Changes to a minibinder against a PTS sorbose subfamily IIB component

The target, a PTS system sorbose subfamily IIB component from Erysipelotrichaceae: MNILNCRVDDRLVHGCVATMWVPKLHVERVLCIDDESANNPMLKNALRMATPNGVFLSVLTHEKAVENLKADRYQNQAVMIVAKSPKTFLTLVDNGIPVPSLTLGNLGNIDKTADSVVISRYITVNDEEAAALEQLHEKGVRLEAKLQPADDAIADFYQVMKDKRKS

The starting minibinder: MSSLREIADDLERALDEVGISYLSIRIDGKTITVDLPNRKIYYAGILLSYAILQRDGSSKAYRFYYEKLPDFYRVRMERLD

The predicted pose of the binder on its target:
Amino acid sequence: MNILNCRVDDRLVHGCVATMWVPKLHVERVLCIDDESANNPMLKNALRMATPNGVFLSVLTHEKAVENLKADRYQNQAVMIVAKSPKTFLTLVDNGIPVPSLTLGNLGNIDKTADSVVISRYITVNDEEAAALEQLHEKGVRLEAKLQPADDAIADFYQVMKDKRKS
Amino acid sequence: MSSLREIADDLERALDEVGISYLSIRIDGKTITVDLPNRKIYYAGILLSYAILQRDGSSKAYRFYYEKLPDFYRVRMERLD
């Protein structure tokens, strides 16, 4: 299995994912894990149109993604996995799928609740998301925050998040 | 480059086809603003990008802003030309 990048982006496949990350990493397949999109032909078409020509797109439910990744269906392809929530990647790890690192691109900036904490301009984390990120960290997943490839990363995202949340 | 009215009309049809409820779609100058009653704002953004790509072939001339307001969600699309 050749997973080049795992990314949280609540906008899925558009913006800098489609125009910068996919070309820069020479991605052959984008694996978009999102149940609503997977079950809606129009949303799939929209994501397909946003994906660069020459790049394969799979829009999968969580269940189907776990099934396909466990079966090593993409073993000879350079894959980028995109989902709206860090909980998706915790699900992958809990099912034995390797996620050595996770890039947080866009998360929760508009979904502020009483428990939300701003970590950076594009990353806001509530308690549920923080718990998932903590579990990912405990399971050895390296966490970074980075919007565009040319940006400086928050390379030790877990420590920055812990400091800002002080729980 | 297509008119913002044409893009907004395509967006309305796409939202209807997907079944995404919205409160309003407005055009002000170079901006399309969509207000929604729920968190499907990112799907509305995806469909707005789809409407642009269908007509213009590229979304590079457009910027998207996403907001949660007290009583609704908003996506704005600004044309940068």

The site combined a largely hydrophobic helical surface on the target (Met42, Leu43, Ala46, Leu47, Met49, Ala50) with polar neighbours, including Asp10, Arg11, Asp34, Glu36, Lys84 and Asp111. The binder's second helix lay across it, flanked by the first helix, a loop and a strand. All structures, and all judgments of whether binding rose, fell or held, were computed rather than measured. Each round began from the incumbent, the best design so far.

Round 1. L11V shortened a leucine in the binder's first helix that had no consistent target contact. Predicted affinity was lower. Valine made no such contact either, so the interface offered no explanation; its poorer helix propensity may have mattered.

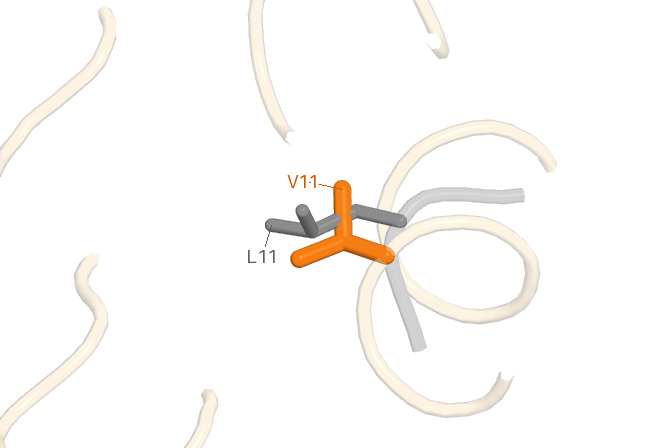
L11V, with no target residue near enough to draw; close-ups show old side chains in gray, new ones in orange and target residues in blue. Each close-up shows one of several predicted models, with close polar atoms joined by dashes; the discussion ignores those that don't recur across predictions.

Round 2. R39F replaced a loop arginine lying against target Asp111, and L47F enlarged a leucine touching target Leu43. The modelled interface deteriorated sharply, leaving no reliable placement for the binder. Lost charge pairing or crowding by either ring could have been responsible.

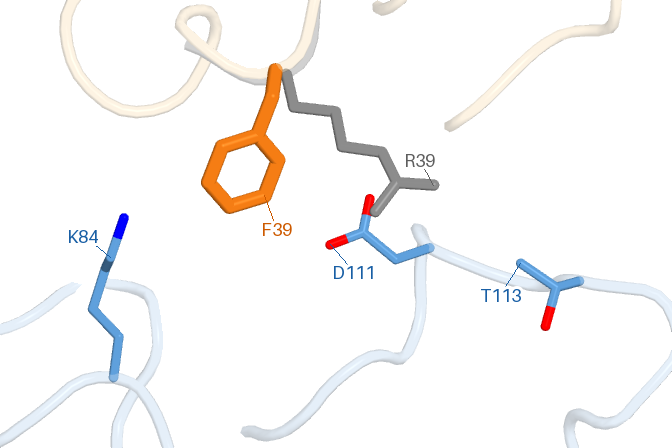
R39F, overlaid on the earlier pose, with target Lys84, Asp111 and Thr113.

Round 3. V18L lengthened a first-helix valine nestled against target Asn40, Met42 and Leu43. Predicted binding was much weaker, and the docking became uncertain. Since leucine is also hydrophobic, the likely trouble was lack of room.

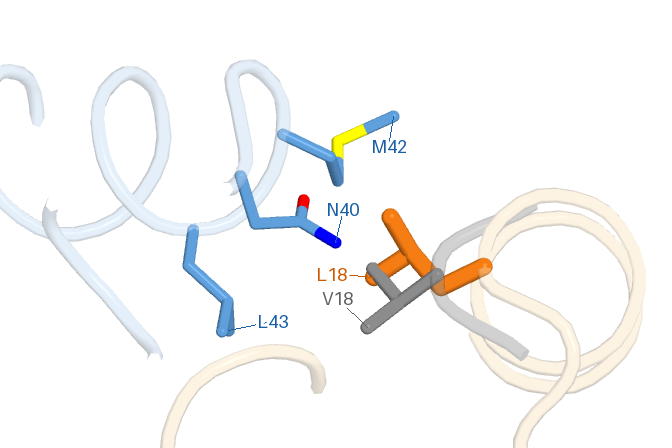
V18L, overlaid on the earlier pose, with target Asn40, Met42 and Leu43.

Round 4. V18Y put an aromatic ring in place of that valine, beside the same target residues. The calculation strongly disfavored it and yielded no dependable complex. Together with leucine, this suggested a tight size limit where the first helix met the target.

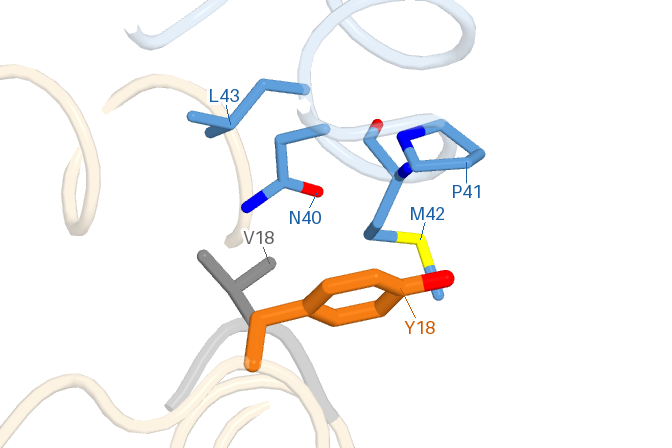
V18Y with target Asn40, Pro41, Met42 and Leu43.

Round 5. Y43R, K68R, L69T and D71T came together. Binder Tyr43 had hydrogen-bonded to target Asp34 and Lys84 while resting against Glu36 and Leu43. Binder Lys68 had touched target Ile110; the other two lacked persistent contacts. Predicted affinity was far lower, with no settled binding mode. Losing the tyrosine was a plausible cause, since arginine could repel target Lys84, but that change was not isolated.

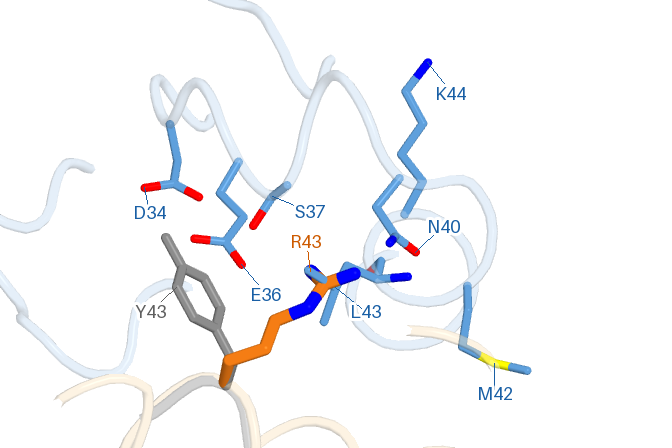
Y43R, overlaid on the earlier pose, with target residues including Asp34, Glu36 and Leu43.

Round 6. L53W enlarged a second-helix leucine that covered target Met49 and Ala50. The modelled interface deteriorated. Tryptophan kept Met49 but lost Ala50, and although binder Ser49 reached target His14, binder Ile46 left target Leu47. The bulky indole probably shifted the helix out of its close fit.

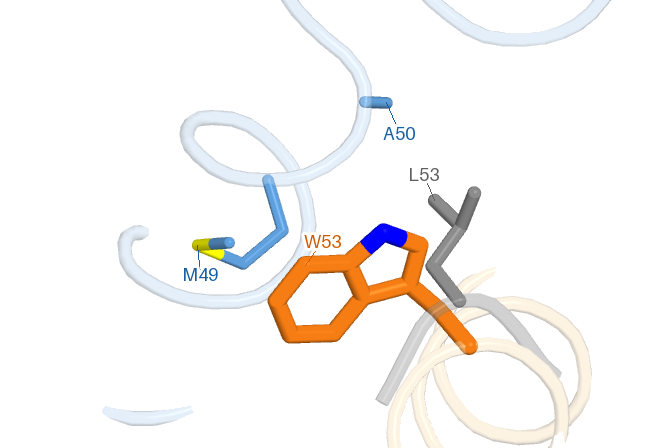
L53W with target Met49 and Ala50.

Round 7. E17S shortened a glutamate lying on target Met42, while Y66M replaced a strand tyrosine against target Arg11 and Ile110. The pair was heavily disfavored by the calculation, and the binder's position was unresolved. Either may have removed useful packing, as serine has little reach and methionine no flat ring.

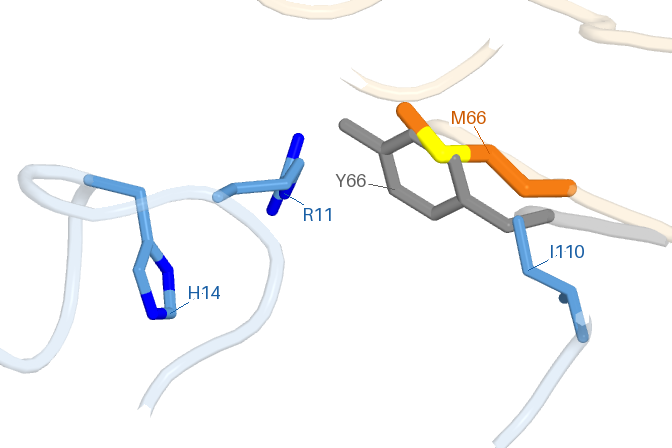
Y66M with target Arg11, His14 and Ile110.

Round 8. A14F added a ring at a first-helix alanine that had no regular contact with the target. Predicted binding was stronger, and this became the incumbent. Phe14 settled on target Met42, as did binder Leu47, while binder Phe64 met target His14. Methionine packs well against aromatic rings, and position 14 apparently had the space that position 18 lacked.

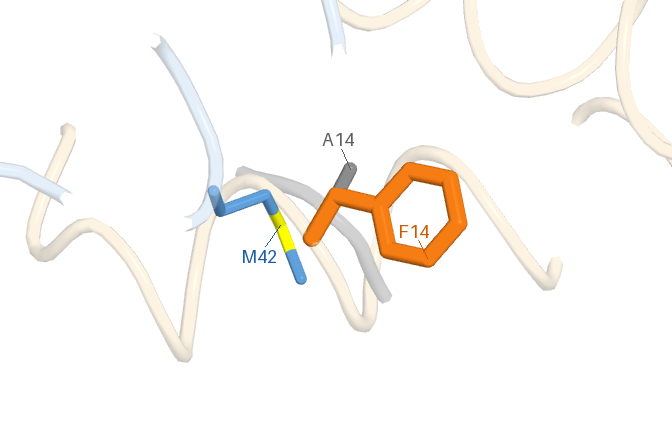
A14F with target Met42.

Round 9. F14V and E17M altered residues touching target Met42. With them, R39H replaced an arginine by now salt-bridged to target Asp111, and Y66E a tyrosine against target Arg11 and Ile110. Predicted affinity was much lower, and no credible complex emerged. Removing both rings and the salt bridge together may have been too costly, though the blame could not be apportioned.

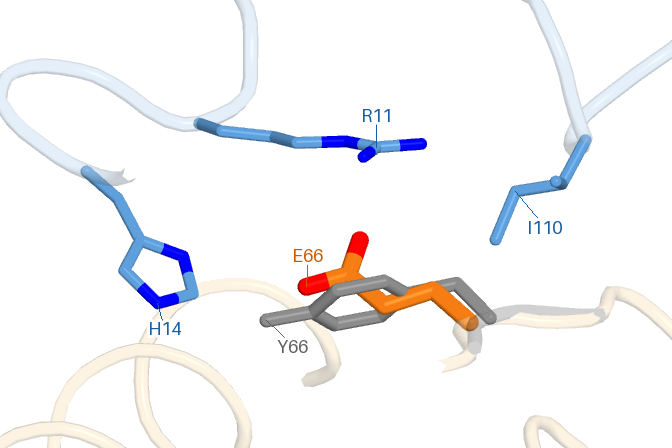
Y66E, overlaid on the earlier pose, with target Arg11, His14 and Ile110.

Round 10. S49N and Q54L changed the second helix, where the serine had only grazed target His14 and the glutamine had rested on target Met49. The modelled interface improved, and both were kept. Asn49 packed against the histidine and Leu54 against the methionine, although binder Tyr73 lost a hydrogen bond to target Asp111. Longer polar reach or a better hydrophobic match could have explained the gain.

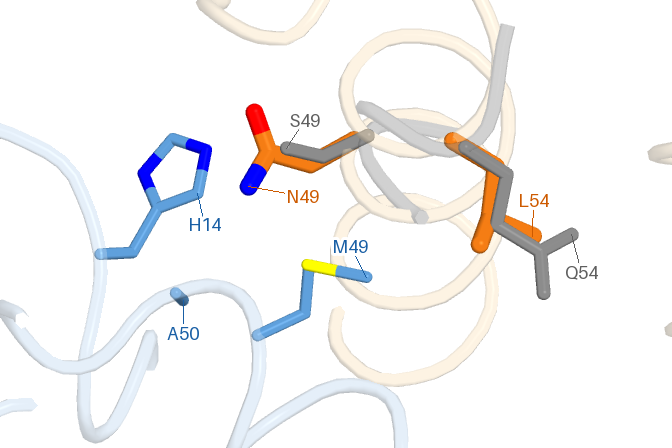
S49N and Q54L with target His14, Met49 and Ala50.

Round 11. R39Y replaced the arginine paired with target Asp111, and N49V the asparagine against target His14. The calculation disfavored the combination. Both new residues touched the same partners, but the salt bridge was gone. Binder Ile46 gained target His14 and binder Tyr50 gained target Met42, whereas binder Phe64 left His14 and binder Tyr42 lost its hydrogen bond to target Asp10. The added packing seemingly did not repay these losses.

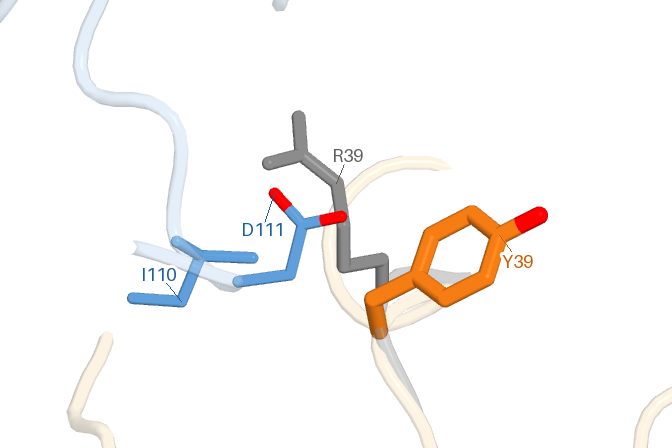
R39Y with target Ile110 and Asp111.

Round 12. V18A, Y42F, N49A and Y50K were combined. The valine had touched target Asn40, Met42 and Leu43, and the asparagine target His14. Binder Tyr42 had hydrogen-bonded to target Asp10 beside Arg11 and Ile110, and binder Tyr50 had covered target Asn45, Ala46 and Met49. Predicted binding was far weaker, without a trustworthy pose. The missing hydroxyl at 42 and a charge facing hydrophobic surface at 50 were both suspects, neither tested alone.

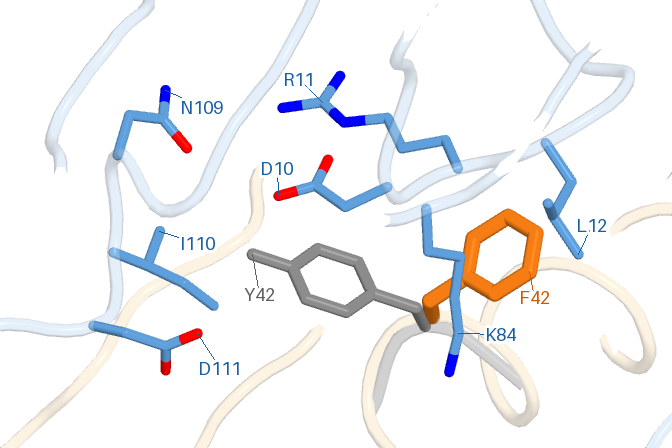
Y42F, overlaid on the earlier pose, with target residues including Asp10, Arg11 and Ile110.

Round 13. R39K exchanged the arginine salt-bridged to target Asp111 for another cation. Predicted affinity was higher, making this the incumbent. Lysine kept both the packing and the salt bridge, so the contacts did not explain the gain; its smaller head group may have fitted more easily.

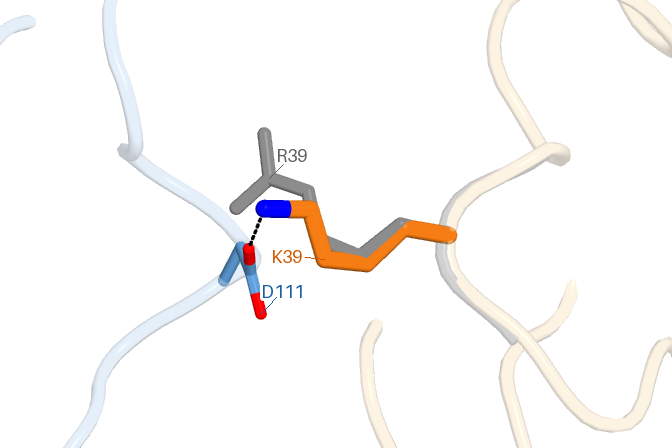
R39K with target Asp111.

Round 14. R5E and D81Q changed residues with no lasting target contact. Alongside, V18A trimmed the valine against target Asn40, Met42 and Leu43, and Y50A the tyrosine over target Asn45, Ala46 and Met49. The calculation favored the set, and all four were carried forward. Ala18 touched Met42 and made a backbone hydrogen bond to Asn40, while Ala50 retained Ala46 and Met49. Binder Ile46 gained target Leu12 and Ala46, and binder Tyr73 packed on target Asp111; binder Tyr42 left target Ile110, and binder Leu54 left Met49. Smaller side chains may have let the helices sit closer, though no single change could be credited. V18A had also been in round 12, so its companions evidently mattered.

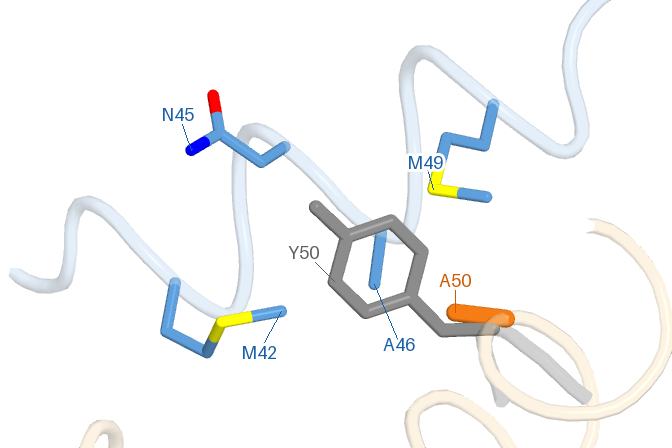
Y50A with target Met42, Asn45, Ala46 and Met49.

Round 15. E17D shortened the glutamate on target Met42, and K39M neutralized the partner of target Asp111. Y43R again replaced the tyrosine bonded to target Asp34 and Lys84, while A50L enlarged the alanine facing target Ala46 and Met49. The modelled interface deteriorated severely, and the binder could not be placed with certainty. Lost polar pairing was a likely contributor, though the changes could not be separated.

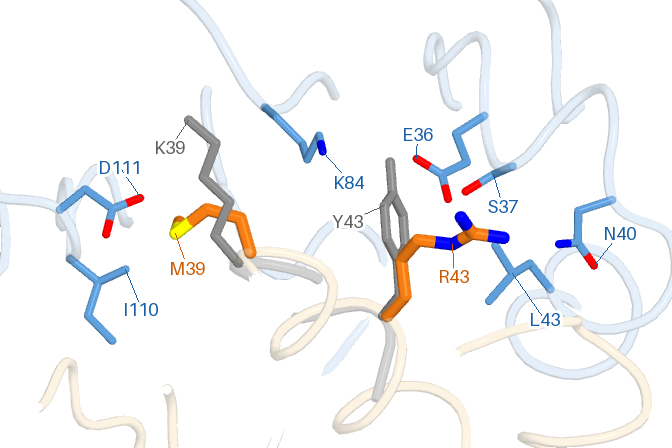
Y43R and K39M, overlaid on the earlier pose, with target residues including Glu36, Lys84 and Asp111.

Round 16. F14H and F64Y made the rings on target Met42 and His14, respectively, more polar. R63Q removed a positive charge near target Arg121, and Y73E replaced a tyrosine touching target Ile110 and hydrogen-bonded to Asp111. Predicted binding was much weaker, with no convincing docking. Any relief of repulsion at 63 was perhaps outweighed by poorer packing and a new acid beside target Asp111.

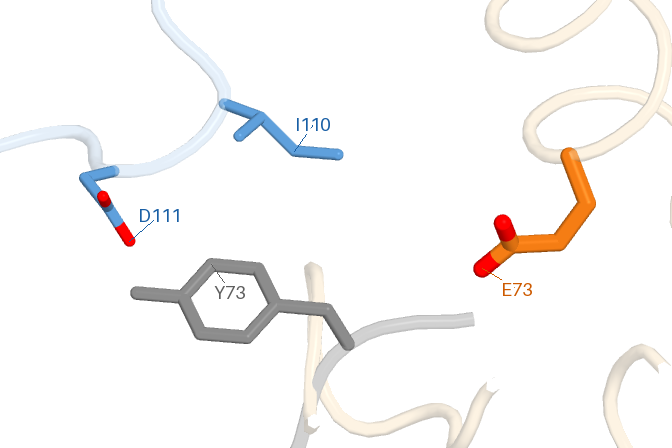
Y73E, overlaid on the earlier pose, with target Ile110 and Asp111.

The best design came from round 14 and carried R5E, A14F, V18A, R39K, S49N, Y50A, Q54L and D81Q. Its modelled interface was well defined, and its predicted binding was far stronger than at the start.

The final sequence: MSSLEEIADDLERFLDEAGISYLSIRIDGKTITVDLPNKKIYYAGILLNAAILLRDGSSKAYRFYYEKLPDFYRVRMERLQ

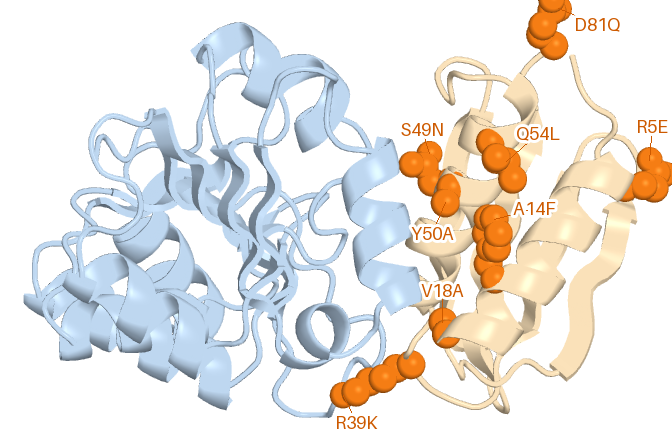
The final complex, with the target pale blue, the binder pale orange and side chains differing from the start as orange spheres.

The predictions favored close hydrophobic packing on the target's helical surface: binder Phe14 over target Met42, with binder Ile46, Leu47 and Leu53 along the rest. Binder position 18 needed to stay small, and the best design also had alanine at 50 and asparagine at 49, the latter against target His14. Around this core, they favored a cation at 39, preferably lysine, for target Asp111, with binder Lys40 pairing with target Glu36. Binder Tyr43 bridged target Asp34 and Lys84, while binder tyrosines 42, 66 and 73 covered target Asp10, Arg11, Ile110 and Asp111. Every variant replacing one of these tyrosines, shortening binder Glu17 or neutralizing position 39 was disfavored, though always with other changes present. The clearest things to avoid, on the computed evidence, were leucine or tyrosine at 18, tryptophan at 53 and valine at 11.